# Side-chain swaps in a minibinder against a YlxP-like protein

The target was a YlxP-like protein from Actinomycetota, possibly a single domain of it: MFVGALELDILLGDVHSLKQKRSVVRPVLAEVRKRFAVSVAEAGHTDLHRRTLIGVAVVAEAGEHVRDVLDSCERYVASRPEFELLSAHRRLLGPDD

The starting design was an 86-residue helical minibinder: QNRYYSYGYYMNIIKNAAKAKENAEKFFADFTEKDLEEIKKFKVEQVKKYEPYFGEKVTPEEILSMNKEELADLAAELQKAIRKAQ

Predicted structure:
Amino acid sequence: MFVGALELDILLGDVHSLKQKRSVVRPVLAEVRKRFAVSVAEAGHTDLHRRTLIGVAVVAEAGEHVRDVLDSCERYVASRPEFELLSAHRRLLGPDD
Amino acid sequence: QNRYYSYGYYMNIIKNAAKAKENAEKFFADFTEKDLEEIKKFKVEQVKKYEPYFGEKVTPEEILSMNKEELADLAAELQKAIRKAQ
Repeated sequence: MFVGALELDILLGDVHSLKQKRSVVRPVLAEVRKRFAVSVAEAGHTDLHRRTLIGVAVVAEAGEHVRDVLDSCERYVASRPEFELLSAHRRLLGPDD
Repeated sequence: QNRYYSYGYYMNIIKNAAKAKENAEKFFADFTEKDLEEIKKFKVEQVKKYEPYFGEKVTPEEILSMNKEELADLAAELQKAIRKAQ
């Protein structure tokens, strides 16, 4: 069993309120969850209007599959015109960890 | 159908010099020099990953020496390349 985590640090465009931030971010979280069958949530920068940390987690039998899923999630988020992806950090936990 | 596009998305669609400069200034205004170094390292990896779709030739050394305005211009061009790769 392999577990993968992905942290995406994201700058938002001209967002001026937490309500507006929610309307920009929530649809993307829902699409990532549905399209890639992962656990996804905002995991940081919750008090900032123009920044969010999106956390993704996935479990699979093969480490390659975990990596492929996380790659797809990162690519999808990075393709969103309302987002600027600032960094992506990953952690992979295998059966011997 | 695609009602999730933000004001920032519209600014990216309207590709003019004044808007590009305004976005650059807003994009990185509050970053420390340490934060910018990490962002530059990530941009080096993104440019490498999307090179076939990226219109500009830029070296890692050039990216690592960019100021905030140059980095925001690079980010805008890179996003175009990422969308082409979809």

The site centred on a stretch of the target running from a helix (E74 to S79) through a loop (R80 to F83) into a strand (E84 to A88). Alongside lay the target's L11 to D14 segment and its R50 and R51, giving a mixture of nonpolar surface, charged side chains and accessible backbone. The starting binder could not be placed on the target with confidence.

All structures and outcomes here were predicted computationally, and none was checked by experiment. Each step applied one or more swaps to the best binder so far, the incumbent, and was judged against it.

## 1. N2→Q + N12→L + Y50→E

These swaps were predicted to be damaging. They fell in the binder's opening loop, helix 1 and helix 3, respectively. Neither design had a reliable pose, so no contacts could explain the difference, and the starting design remained the incumbent.

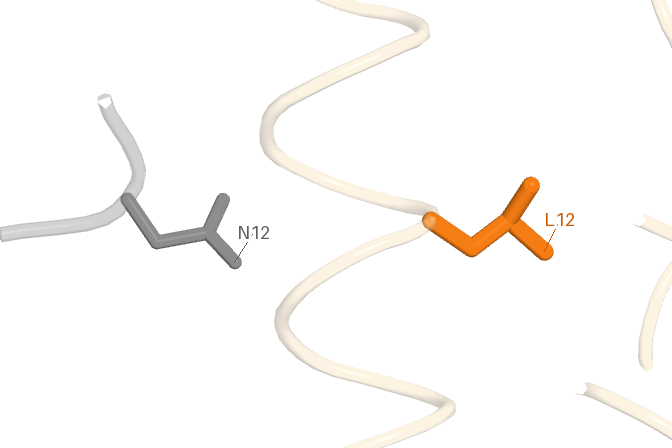
N12→L, with the old binder overlaid on the new pose, the old side chain gray and the new one orange; target residues, otherwise blue, are too distant to appear. The close-ups each come from a single predicted structure, whose polar contacts are dashed; the text follows the consensus of the predictions, so the two can differ.

## 2. F31→K + S65→K + Q79→K

Computed binding went up sharply, and all three lysines were carried forward. The binder now had a defined position on the target. Its K79, in helix 5, hydrogen-bonded to the backbone of target A78, R80 and F83, lay against S79, R80 and P81, and formed a salt bridge with E84. Lysine suits such a site, since its flexible chain can deliver a charged amino group to backbone carbonyls where a helix ends.

The binder's loop residue K31 rested on target L11, though near the like charge of R50, while binder K65 in helix 4 made no lasting contact. K79 looked the likeliest contributor, but this step did not separate the three.

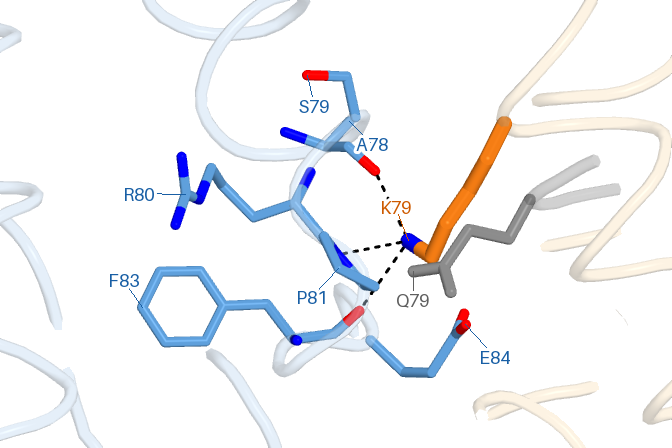
Q79→K among target A78, S79, R80, P81, F83 and E84.

## 3. I39→S + K43→R

This pair was expected to reduce affinity greatly. In the incumbent's helix 3, I39 had packed against target L11 and E84, and binder K43 had formed a salt bridge with that same glutamate. The variant had no dependable pose. Serine offers little nonpolar surface, and arginine keeps the charge but alters its geometry, so either swap could have contributed.

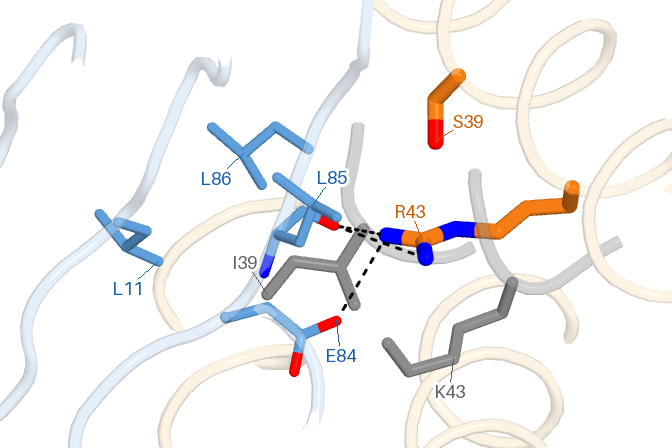
I39→S and K43→R beside target L11, E84, L85 and L86.

## 4. K31→F + K43→L + K79→Q

Predicted binding was much weaker, and the binder's placement became uncertain again. Two swaps restored starting residues, and the third made a helix 3 lysine nonpolar. Target E84 thus lost both its salt-bridge partners, binder K43 and K79. Glutamine can donate hydrogen bonds but carries no charge, which plausibly mattered, although the share of each swap was unresolved.

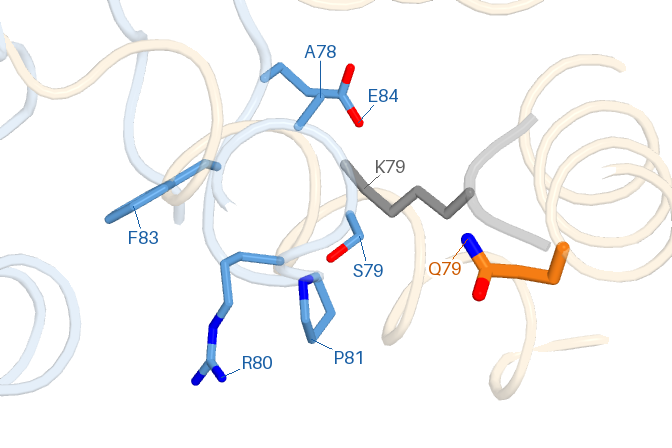
K79→Q, overlaid on the earlier pose, with target A78 to P81, F83 and E84.

## 5. D30→Q + D35→V + K49→I

Together these were predicted to be severely damaging, and no credible pose remained. Binder D30, in a loop, had paired with target R50, and binder K49, in helix 3, with target E74. Binder D35 had leaned on target L11. The swaps removed possible repulsion from target D14 and R90, but losing the salt bridges may have outweighed that relief.

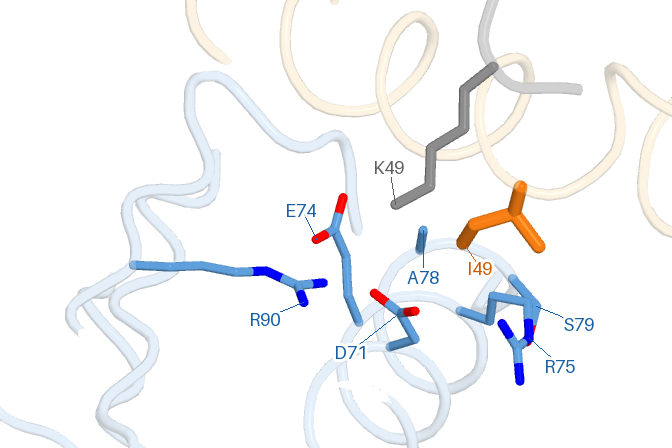
K49→I, placed on the earlier pose, near target D71, E74, R75 and R90.

## 6. F27→Y + D30→G + Q46→K

Computed binding went down steeply, leaving the pose undefined. F27, in binder helix 2, had lain between two target segments, L11 to G13 and E82 to E84, where an added hydroxyl might be hard to accommodate. Glycine at binder position 30 gave up the salt bridge to target R50 and probably loosened the loop. Binder Q46 had only grazed target A78 and L85, but its swap could not be cleared of blame.

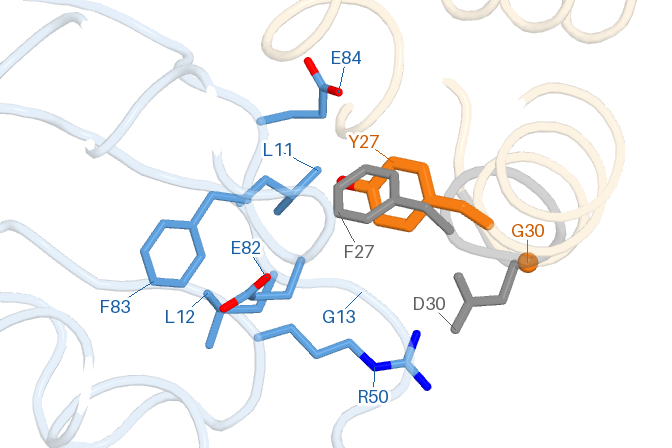
F27→Y and D30→G, set on the earlier pose, with target L11 to G13, R50 and E82 to E84.

## 7. D30→W + F42→Q + R83→D

A large reduction in affinity was expected, and the variant could not be positioned reliably. F42, in binder helix 3, had covered the target strand from L85 to A88, a role for which polar glutamine is poorly suited. Binder R83, in helix 5, had donated a hydrogen bond to the backbone of target S79, which aspartate cannot do. The partner for target R50 also disappeared, so several explanations were possible.

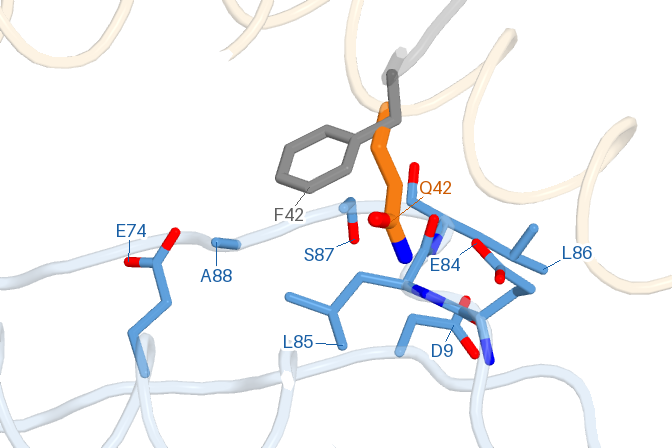
F42→Q, superposed on the earlier pose, with target D9, E74 and E84 to A88.

## 8. K26→H

This single swap made predicted binding far weaker. K26, in binder helix 2, had no persistent target contact, and histidine merely brushed target R50. The neighbouring binder F27, however, lost target L12, G13 and E82 while picking up L86, and binder N16 met target P81. The harm may therefore have been indirect, through a change in how the phenylalanine was seated.

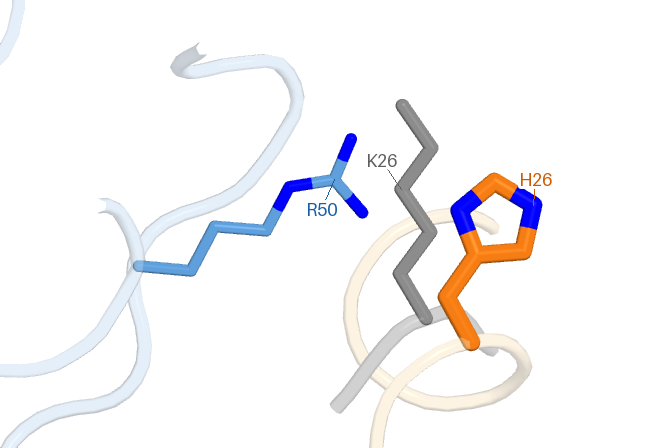
K26→H near target R50, with the old binder overlaid on the new pose.

## 9. I39→N

The swap was predicted to be highly damaging. It replaced the helix 3 isoleucine that lay against target L11 and E84 with a polar residue of similar size, and the binder no longer adopted a convincing pose. This isolated binder position 39 and, consistent with the serine in step 3, suggested a need for nonpolar packing there.

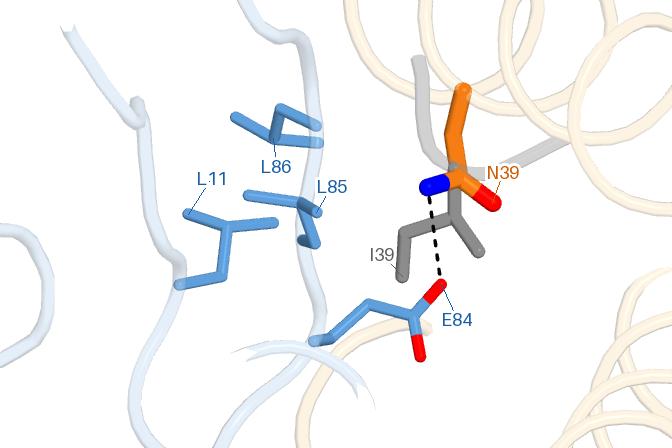
I39→N with target L11, E84, L85 and L86.

## 10. M11→E

This swap was expected to enhance affinity, and it entered the incumbent. The methionine in binder helix 1 had found no steady partner, whereas glutamate formed a salt bridge with target R80. Nearby, binder Y7 gained packing against target P27 and R80 and a hydrogen bond to Y76.

In exchange, binder F27 lost its packing with target E82, binder Q86 its packing with target R75, and binder E38 its salt bridge with target R51. The new charge pair was the simplest explanation for the net gain.

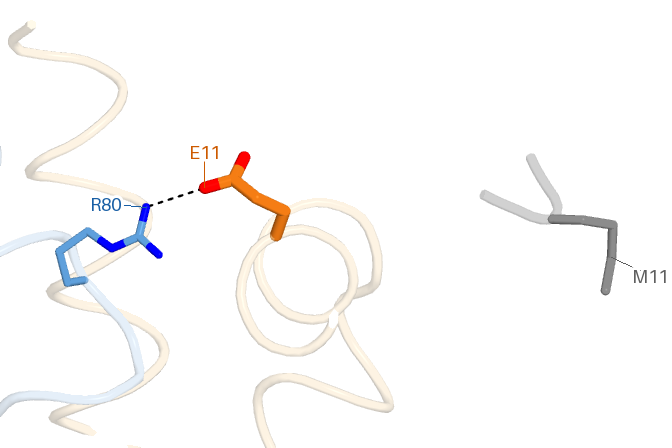
M11→E and target R80, with the old binder superposed on the new pose.

## 11. E11→R + F42→V

Computed binding went down by a wide margin, with no trustworthy pose. Arginine put a positive charge where the binder had paired with target R80. Valine kept binder position 42 nonpolar but was probably too small to span target L85 to A88. Either swap, or both, could have caused the loss.

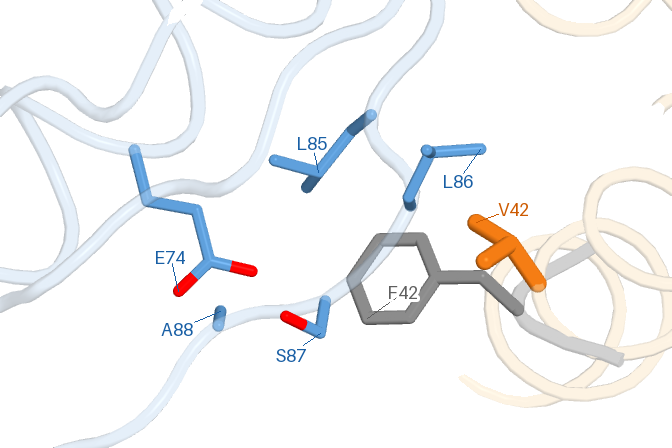
F42→V beside target E74 and L85 to A88.

## 12. E69→K + K80→A

The pair was predicted to be advantageous, and both swaps were kept. These positions in binder helix 5 made no sustained target contact before or after, and the only gain was that binder F27 touched target E82 again. The contacts did not really explain the improvement or show which swap mattered.

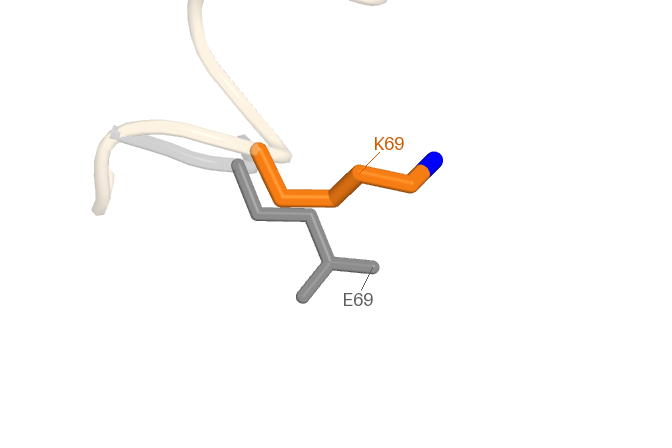
E69→K, with no target residue near enough to be shown.

## 13. I13→M + F27→Y + Q86→H

Predicted binding was far weaker, and the complex lost its defined arrangement. Binder I13, in helix 1, had rested on target P81, while the binder's terminal Q86 had packed against target R75 and hydrogen-bonded to its backbone. Tyrosine at binder position 27 had now featured in two large losses, which made it suspect, but it had company both times.

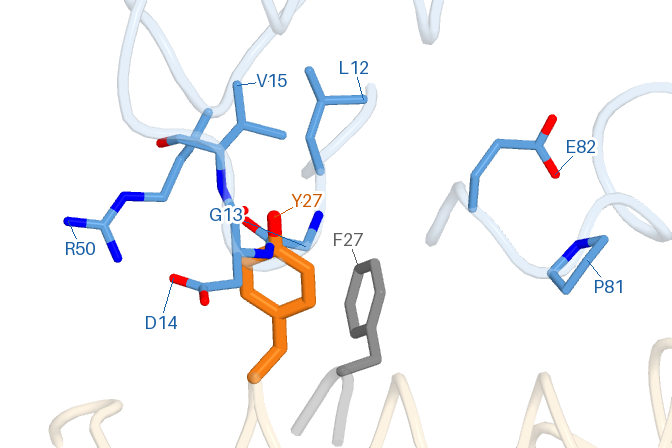
F27→Y, overlaid on the earlier pose, with target L12 to V15, R50, P81 and E82.

## 14. E11→F

This swap was expected to reduce affinity. Like the original methionine, phenylalanine made no stable target contact, and the salt bridge to target R80 was gone. Binder I14 and N23 also lost their contacts with target P81, and binder R83 its hydrogen bond to target S79. The return of the bridge between binder E38 and target R51 did not compensate. Binder position 11 appeared to benefit from negative charge more than from nonpolar bulk.

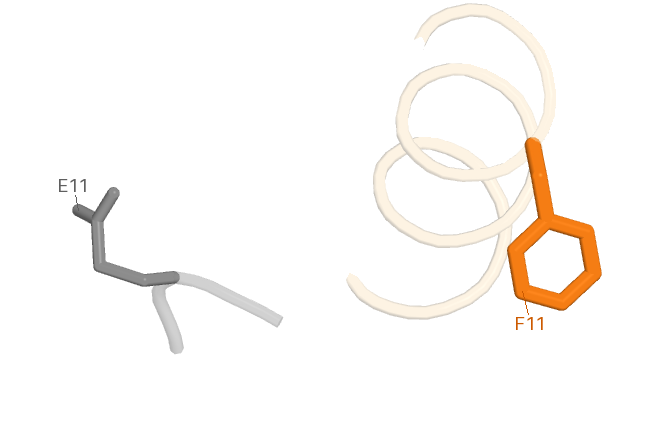
E11→F, with the old binder set on the new pose and no target residue within drawing range.

## 15. Y7→N

The swap was predicted to be tolerated, with essentially no change, and the incumbent kept its tyrosine. Y7, in binder helix 1, had packed against target P27 and R80 and hydrogen-bonded to Y76 and R80. Asparagine retained none of this, and binder E38 also slipped off target L86. These contacts apparently added little, which supported the salt bridge as the reason for the gain in step 10.

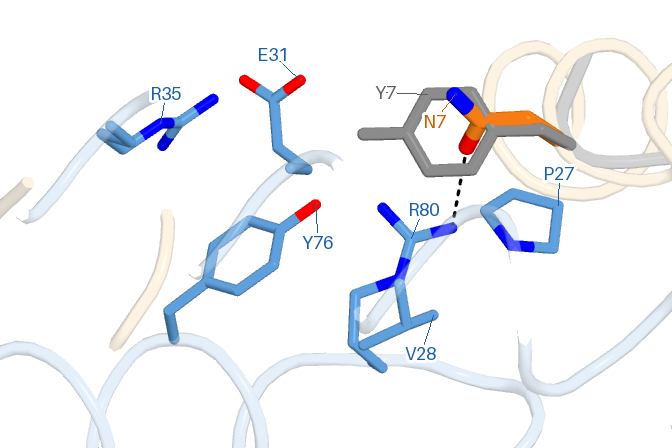
Y7→N with target P27, V28, E31, R35, Y76 and R80.

## 16. E11→M + K79→E

Computed binding went down heavily. Binder E79 still lay against target S79 and P81, but it lost the lysine's backbone hydrogen bonds and its salt bridge with target E84. A carboxylate is a poor match for carbonyl oxygens and another acid. Binder M11 gave up the bridge to target R80, binder Y7 left target P27, and binder Y10 left target P81 and E82. The loss exceeded that from replacing E11 alone in step 14, which implicated the charge reversal without isolating it.

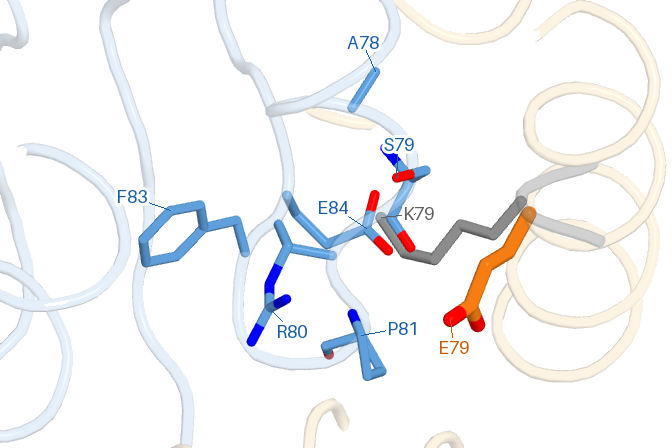
K79→E among target A78, S79, R80, P81, F83 and E84.

## The final design and what the target wanted

The best design was the incumbent from step 12: QNRYYSYGYYENIIKNAAKAKENAEKFFADKTEKDLEEIKKFKVEQVKKYEPYFGEKVTPEEILKMNKKELADLAAELKAAIRKAQ

It carried M11→E + F31→K + S65→K + E69→K + Q79→K + K80→A. Its predicted binding was far stronger than that of the starting design, and its interface was modelled with confidence.

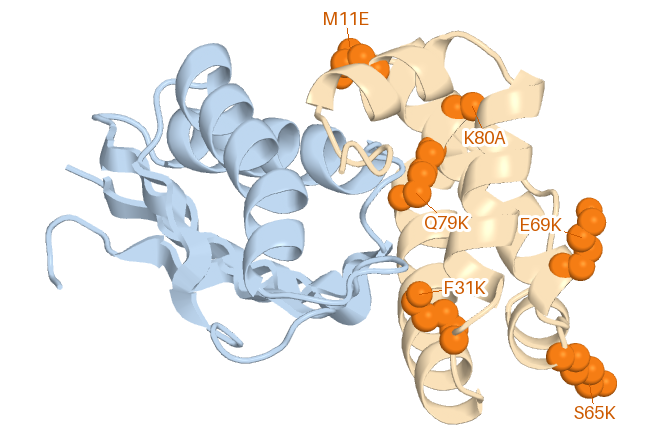
The final complex, with the target pale blue, the binder pale orange and side chains that differ from the start as orange spheres.

The predictions favored a binder that surrounded the target's R80 to E84 segment with complementary charges. Glutamate at binder position 11, facing target R80, had direct support from single swaps. Binder K79, reaching the target's backbone and E84, was supported by combined swaps, as were binder K43, D30 and K49 opposite target E84, R50 and E74, respectively.

They also favored nonpolar packing: binder I39 on target L11 most clearly, and probably binder F27 between the two target segments and binder F42 along the L85 to A88 strand. The binder's Y7 was dispensable despite its contacts.

The binder changes to avoid, on these predictions, were a polar residue at 39, loss of the acid at 11, and histidine at 26, even though that position hardly met the target. With less certainty, they also argued against removing the positive charge at 79, adding a hydroxyl at 27, or putting a smaller or polar side chain at 42.